# Minibinder design against a Phocaeicola coprocola lipocalin family protein

Target, a lipocalin family protein from Phocaeicola coprocola: MLKIKKNTLARLTLFMLMLCMTFTITSCSEDEEANVQVSKEMLIGQWILVKDVVTVNGESETDEYPVEAREEVLTFNSDGTYSDQWPSDNEIDYGTWQMAADDKIMLTMDGESIVLTLRELTSSKLVLYYEGVFEDLGETIYYQTEMVYVK

Starting binder, 88 residues: MINPKFFRYNFRILFRALIFRVKLLLRKSGNDEIDEKLKRELKPLLKEYQSLFAKARAKGDSDDDLEDLFEEFLEEVEEIIEEILEEN

Computed backbone of the complex, before any changes:
């Protein structure tokens, strides 16, 4: 019982670092959005989370957040710093950001990094995407998360 | 070597996926009472461990100590899940 839980936890840690496997499966569906290659300058500013969509093994759930709730405020600064604020928890994280590719952002904090895919970026909308895998109860769990922010 | 160097953004992504997986296991999509129970029990846990991770990083704890802390977090998440599954 406990041994099974520990093995699952160790494998979960292992798979969280499989960020390098990013998808471009939806590259054609956003033709009317601003081209992400144009605008790391559009990224600068404060972004308020208004929706996320999580997918686990092909099934999806959407959560929506009123902009007034300020569920998360993600700020990118022109000097290469970022902050990520969760006002309900009185928490603010600080780190650095850089473009890792035309459609990829790397966030770094305390020597650790995550790579996020820029799926949409306009003057008023930012969509970040992340996917991973972990094992739980002997099953491989693939997950994808799409996070939608407004300015 | 797997280094569980997690900051709040990573935890949020994984945490959201874990909650949804639990809802699928319970086969009760759209059941607001179960969803609120999961949020009520897991949200304080997330806040506690994010604080513990922040302190451990500021203190310069080893990679092994950070992995142990993450394993403790996941173990507590699984205990909550098992209690819900056992009450069927």
């Amino acid at each position: 019982m406990l041994k099974i839980k520990k093995n699952t936890l160790a494998r979960l840690t292992l798979f969280m670092l499989m960020l390098c496997m990013t998808f471009t499966i939806t590259s054609c569906s956003e033709d009317e959005e601003a081209n992400v290659q144009v605008s790391k300058e559009m990224l600068i500013g404060q972004w308020i989370l208004v929706k996320d969509v999580v997918t686990v093994n092909g099934e999806s759930e959407t959560d929506e957040y009123p902009v007034e709730a300020r569920e998360e405020v993600l700020t990118f600064n022109s000097d290469g710093t970022y902050s990520d604020q969760w006002p309900s928890d009185n928490e603010i994280d600080y780190g650095t950001w850089q473009m890792a590719a035309d459609d990829k952002i790397m966030l770094t904090m305390d020597g650790e990094s995550i790579v996020l895919t820029l799926r949409e970026l306009t003057s008023s909308k930012l969509v970040l995407y992340y996917e991973g895998v972990f094992e739980d109860l002997g099953e491989t769990i693939y997950y994808q998360t799409e996070m939608v922010y407004v300015k | 070597m797997i280094n569980p160097k997690f900051f709040r953004y990573n935890f949020r992504i994984l945490f959201r996926a874990l909650i949804f997986r639990v809802k699928l296991l319970l086969r009760k999509s759209g059941n607001d009472e179960i969803d609120e129970k999961l949020k009520r029990e897991l949200k304080p846990l997330l806040k506690e461990y994010q604080s513990l991770f922040a302190k451990a990083r500021a203190k310069g704890d080893s990679d092994d100590d950070l992995e142990d802390l993450f394993e403790e977090f996941l173990e507590e998440v699984e205990e909550i899940i098992e209690e819900i599954l056992e009450e069927n």

The site is formed mostly by the target's strands, where aromatic residues (W86, Y130, F134, Y143) lie among acidic ones (D52, E61, D63, D136). The starting binder meets it chiefly with its N-terminal loop and first helix. All structures and changes in binding described here are computed, and none is measured. Mutations are always in the binder, and each variant is compared with the parent sequence, the best design up to that point.

Variant 1. N3R, R21P and E82D are made together. Binder R21 lies against target F134 and I141 and forms salt bridges with D136 and E139, while N3 grazes the target and E82 has no stable contact. The variant is predicted to bind worse, with no reliable placement on the target. Proline removes the charge and may also distort the first helix.

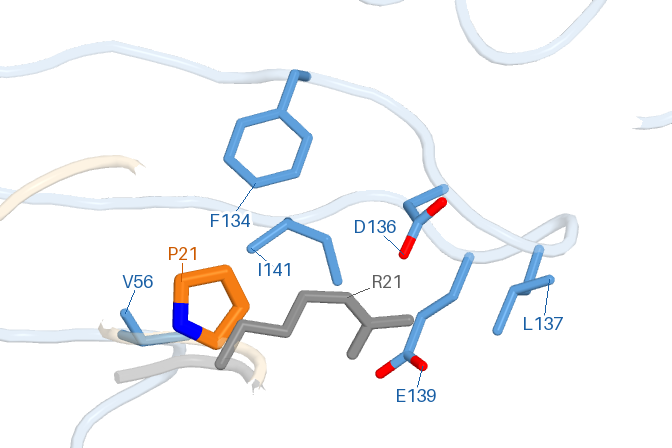
R21P laid onto the parent's pose near target F134, D136 and E139, with the old side chain gray, the new one orange and target residues blue. Dashes in these pictures mark polar contacts in a single prediction; the text follows the consensus of the predictions, so the two can differ.

Variant 2. The mutations are F7M, R8K, R21K and E71Y. Binder F7 rests on target M109, E112 and I114, R8 pairs with target D89, R21 pairs with target D136 and E139, and E71 makes only a glancing contact. The predicted effect is negative, and the binding mode becomes uncertain. Both lysines preserve charge, so side-chain shape may matter, but no single mutation can be blamed.

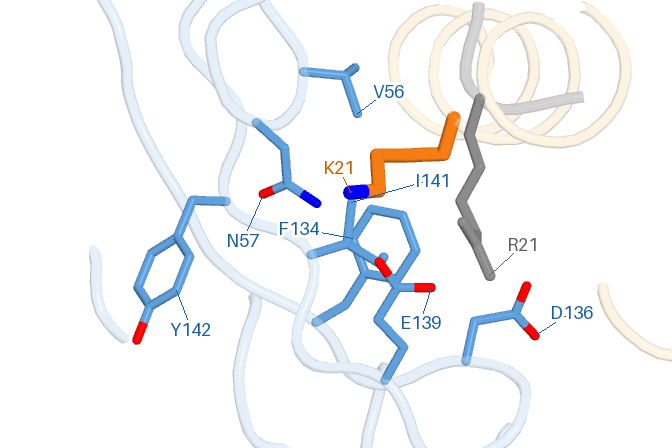
R21K laid onto the parent's pose, with target F134, D136 and E139.

Variant 3. R16K comes with K43N, L74F and E82D. Binder R16 bridges to target D52, E61 and D63, L74 touches target L9, and the other two have no lasting contact. The prediction is about level with the parent. In a shifted pose, K16 keeps both aspartates, loses E61 and hydrogen bonds to target Y65, suggesting that lysine can serve this acidic patch.

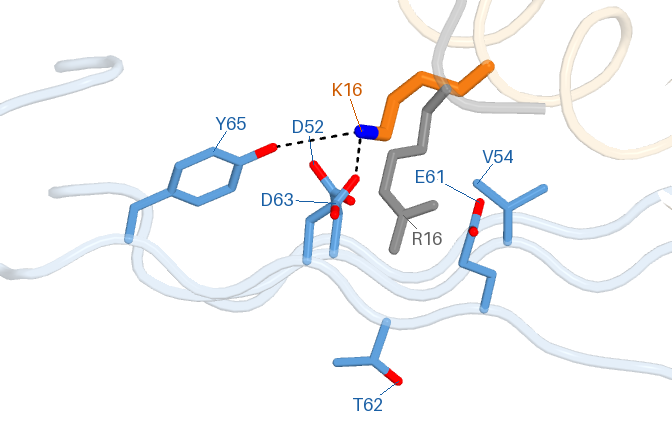
R16K with target D52, E61, D63 and Y65.

Variant 4. P4E, R21E and L74N alter a free loop residue, the arginine paired with target D136 and E139, and the leucine on target L9. Predicted binding is roughly unchanged. The binder moves, and E21 now pairs with target R11 and lies on L12 and F15. These new partners may offset the charge reversal, so this does not show that the original acidic patch accepts glutamate.

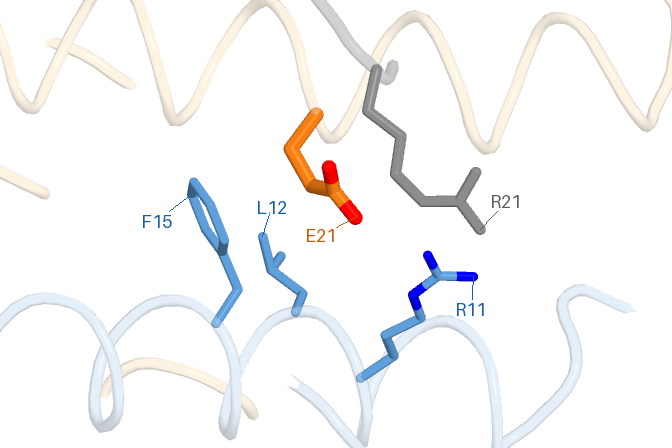
R21E with target R11, L12 and F15, the old binder laid onto the new pose.

Variant 5. A17I alone enlarges a binder residue that sits against target Y143. It comes out behind in the prediction, and no dependable pose emerges. The space beside that ring is probably too tight for a branched side chain.

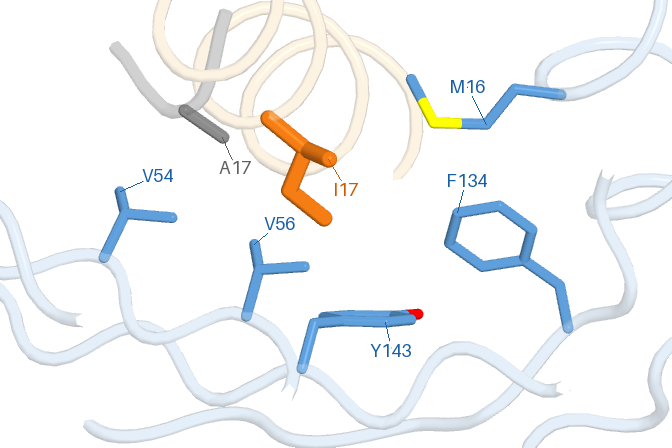
A17I with target V54, V56, F134 and Y143.

Variant 6. L18S replaces the binder leucine resting on target F134. The modelled interface deteriorates and has no well-defined geometry. Small, polar serine likely leaves the ring without its hydrophobic cover.

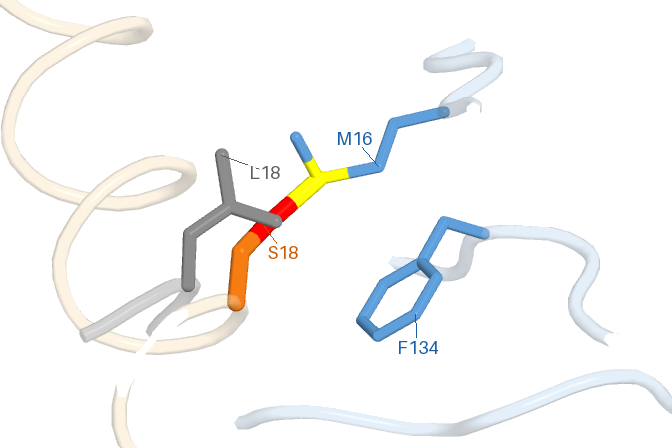
L18S with target M16 and F134.

Variant 7. I2L changes a binder loop residue that touches target L14. It scores about even with the parent. The pose shifts and the leucine finds no regular partner, so the old contact appears to contribute little.

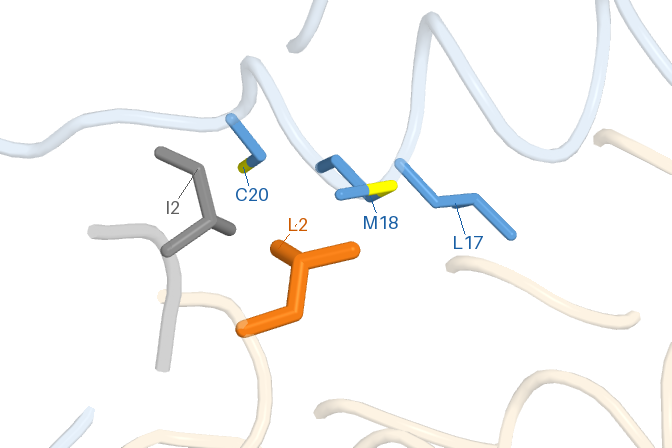
I2L with target L17, M18 and C20, the old binder laid onto the new pose.

Variant 8. This combines Y9E, R12K, L14E and E82K. Binder Y9 lies on target I114, L116 and M147, R12 contacts target D52 and W86, L14 covers target F134 and Y143, and E82 is free. The variant is predicted to bind worse and cannot be placed with confidence. Putting two carboxylates against nonpolar surface is a plausible cause.

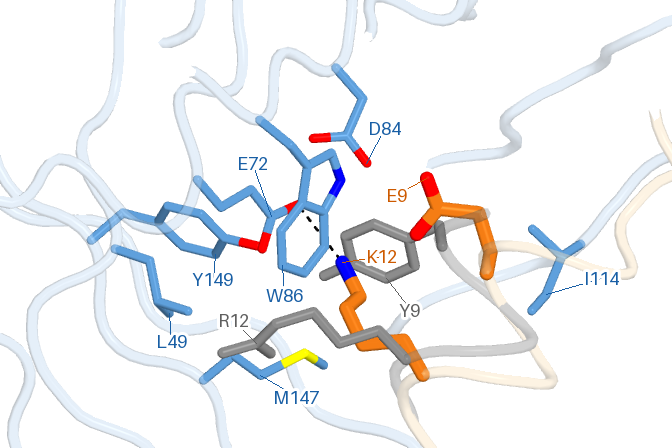
Y9E and R12K with target W86, I114, M147 and Y149.

Variant 9. N10E, I13K and L18Y are introduced. Binder N10 touches target I114, I13 sits on target Y130, Y143 and M147, and L18 covers target F134. The variant scores above the parent, and all three mutations carry forward. In the adjusted pose, E10 makes only light contacts, K13 lies along target Y130, T145 and M147, and Y18 stays on F134. Binder R12 also gains a salt bridge to target E91. Lysine's long stem and tyrosine's ring probably preserve the packing, though the credit cannot be divided.

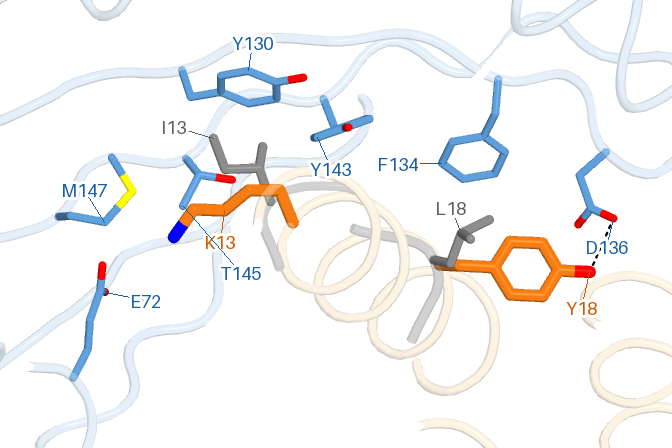
I13K and L18Y with target Y130, F134, T145 and M147.

Variant 10. The mutations are F7K, Y9G, L74R and E78Q. In the current parent, Y9 rests on target I114, L116 and Y130, E78 brushes target K5, and F7 and L74 have no stable partners. The modelled interface improves greatly, and this becomes the parent sequence. The binder repositions, with K7 against target E112 and I114, G9 hardly in contact and Q78 free. R74 pairs with target D136 and hydrogen bonds to the E135 backbone, while binder R57 reaches target D93 and M109. Added positive charge likely suits this acidic surface, and glycine may let the loop settle differently.

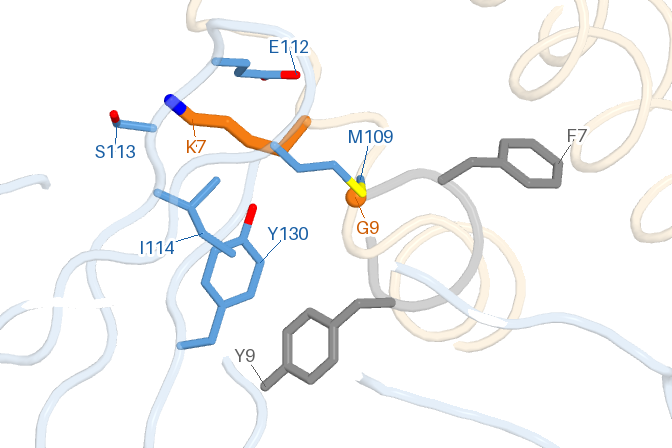
Y9G and F7K with target M109, E112 and I114, the old binder laid onto the new pose.

Variant 11. R12K, N31D, A54N and E86W are tested. Binder R12 lies on target W86 and A54 on target E91, while the other two are out of contact. The predicted effect is strongly negative. K12 still touches target W86, but N54 leaves E91 and the pose shifts, pulling binder R57 off target M109 and binder F70 off target F134. Looser seating of the second and third helices may explain the drop.

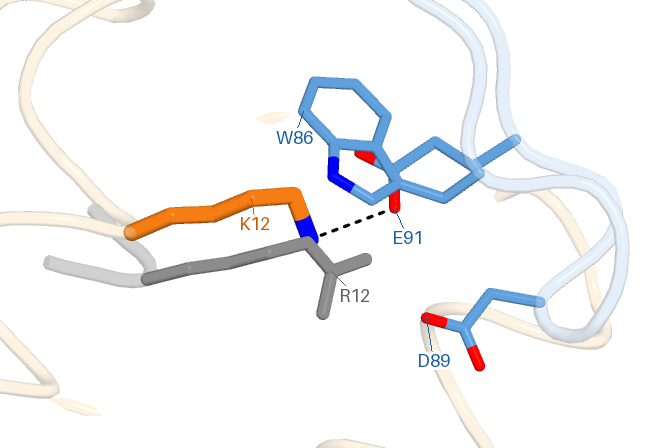
R12K with target W86, D89 and E91.

Variant 12. K5R, F11L, R16A and E86K are combined. Binder K5 touches target E135 and R16 pairs with target D52 and D63, whereas F11 and E86 make no lasting contact. The variant comes out far behind in the prediction. The pose changes, R5 only skims target E112, and A16 touches nothing. Losing both aspartate salt bridges is a likely contributor.

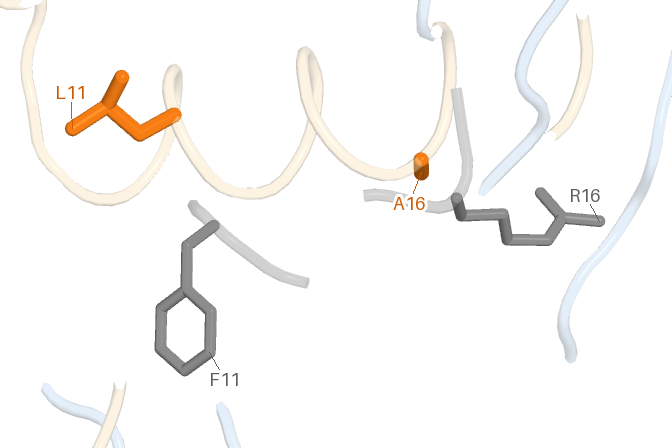
R16A and F11L, the old binder laid onto the new pose, with no target residue near enough to draw.

Variant 13. K23R alone changes the binder residue paired with target E61. It is predicted to bind better and is kept in the parent sequence. R23 retains the salt bridge, and binder K39 now joins it at E61. Arginine's broader charged group may engage the carboxylate in a way that leaves room for this second partner.

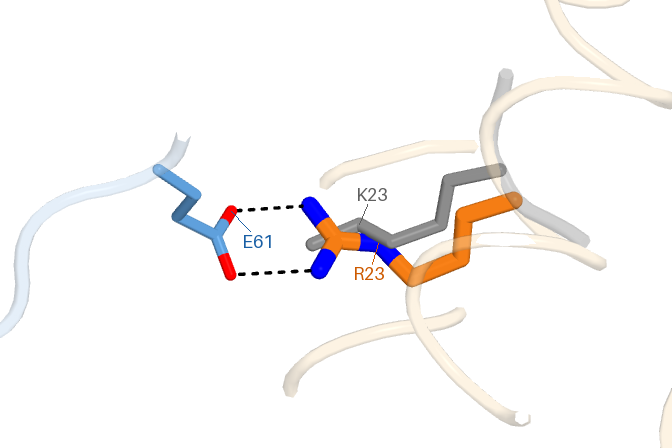
K23R with target E61.

Variant 14. The mutations are E10D, K13F and R23N. Binder E10 lies on target I114 and Y130, K13 on target Y130, T145 and M147, and R23 pairs with target E61. The variant scores far below the parent. F13 touches more hydrophobic residues, but D10 and N23 scarcely reach their partners, and the shifted pose takes binder K7 off the target. The extra packing apparently cannot make up for these losses.

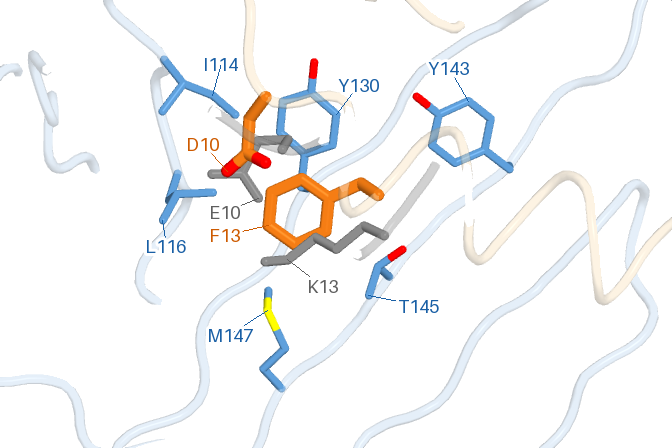
K13F and E10D with target I114, L116, Y130 and M147.

Variant 15. R16K is made alone, at the position bridging target D52 and D63. The predicted effect is neutral, and the parent stays. K16 holds both salt bridges and adds a hydrogen bond to target Y65. Set beside variants 3 and 12, this suggests that either long, positive side chain will do.

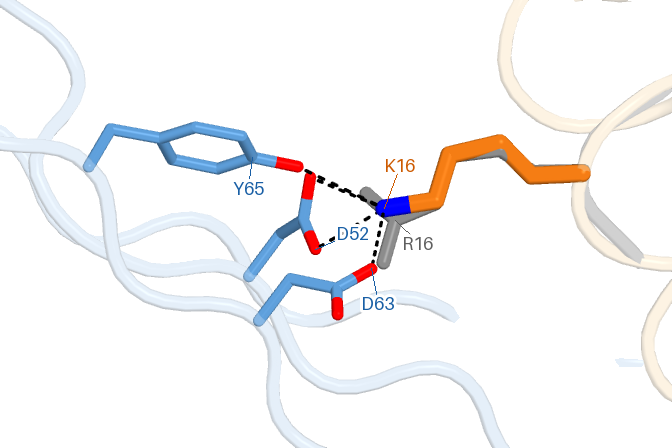
R16K with target D52, D63 and Y65, the old binder laid onto the new pose.

Variant 16. E10D, R21W, R57Q and A58L are made together. Binder E10 contacts target I114 and Y130, R21 pairs with target D136 and E139, R57 pairs with target D93, and A58 is free. The modelled interface deteriorates. D10 hydrogen bonds to target Y130 and Y143, and W21 packs broadly and hydrogen bonds to D136, but the salt bridges of both arginines are gone. Those charge pairs probably outweigh the new contacts.

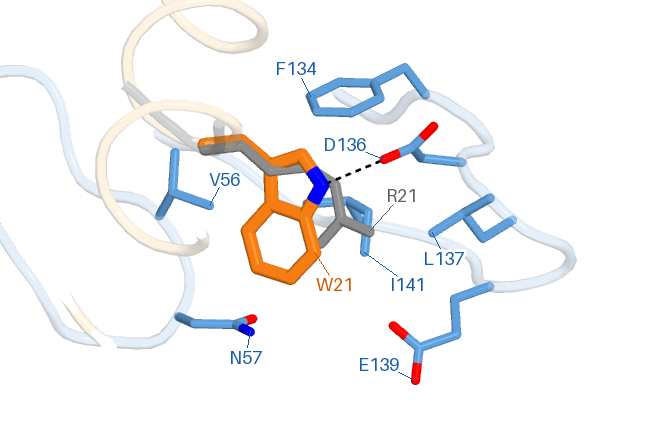
R21W with target V56, F134, D136, E139 and I141.

Variant 17. This combines K7P, L14V, R23K and S51D. Binder K7 lies on target E112 and I114, L14 on target F134 and Y143, R23 pairs with target E61, and S51 grazes target D89. The variant is predicted to bind much worse. V14 and K23 keep the same partners, but P7 loses target E112, D51 makes no contact, and binder K39 and K47 lose their salt bridges to target E61 and E71. Reversing K23R and making the binder less positive probably both contribute.

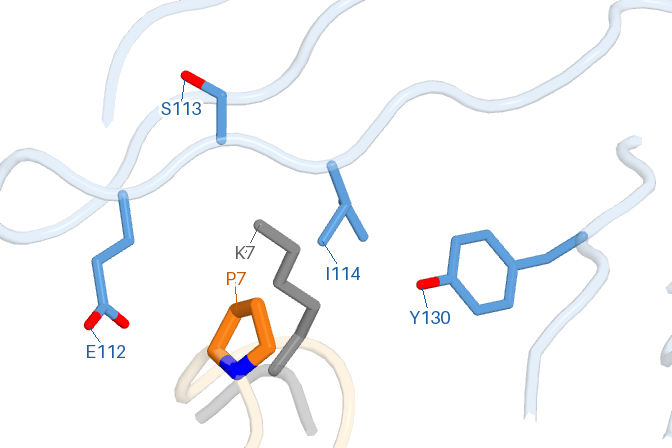
K7P with target E112, I114 and Y130.

The best design is variant 13, which carries F7K, Y9G, N10E, I13K, L18Y, K23R, L74R and E78Q. Its interface is modelled with confidence, and it is predicted to bind far better than the starting binder.

Final sequence: MINPKFKRGEFRKLFRAYIFRVRLLLRKSGNDEIDEKLKRELKPLLKEYQSLFAKARAKGDSDDDLEDLFEEFREEVQEIIEEILEEN

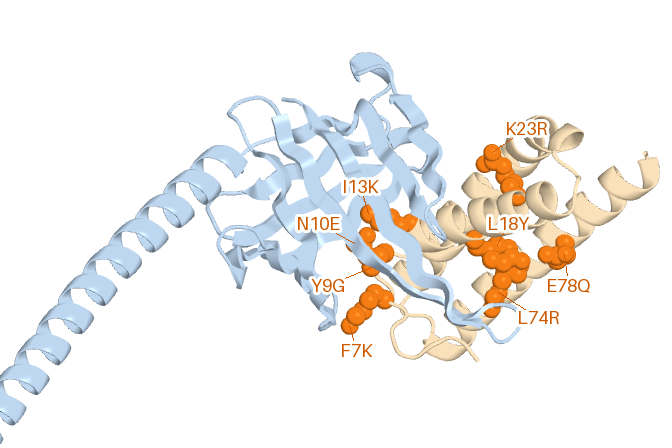
The final complex, with the target pale blue, the binder pale orange and side chains that differ from the start as orange spheres.

The predictions favor a first helix with a hydrophobic face bordered by positive charge. On that face, they favor a small binder residue at 17 against target Y143 and a large leucine or tyrosine at 18 over target F134. Binder L14 shares those rings, and F20 and L24, never mutated here, cover target V56.

Around this core, the favored binder has arginine or lysine at 16 for target D52 and D63, and arginine at 23 for target E61. It also has arginines at 21 and 74 for target D136 and at 57 for target D93, with lysines at 7 and 13, although the support for these comes only from combined mutations. The predictions argue against bulk at 17, a small polar residue at 18, and giving up salt bridges to the target's acidic residues, even in exchange for more packing.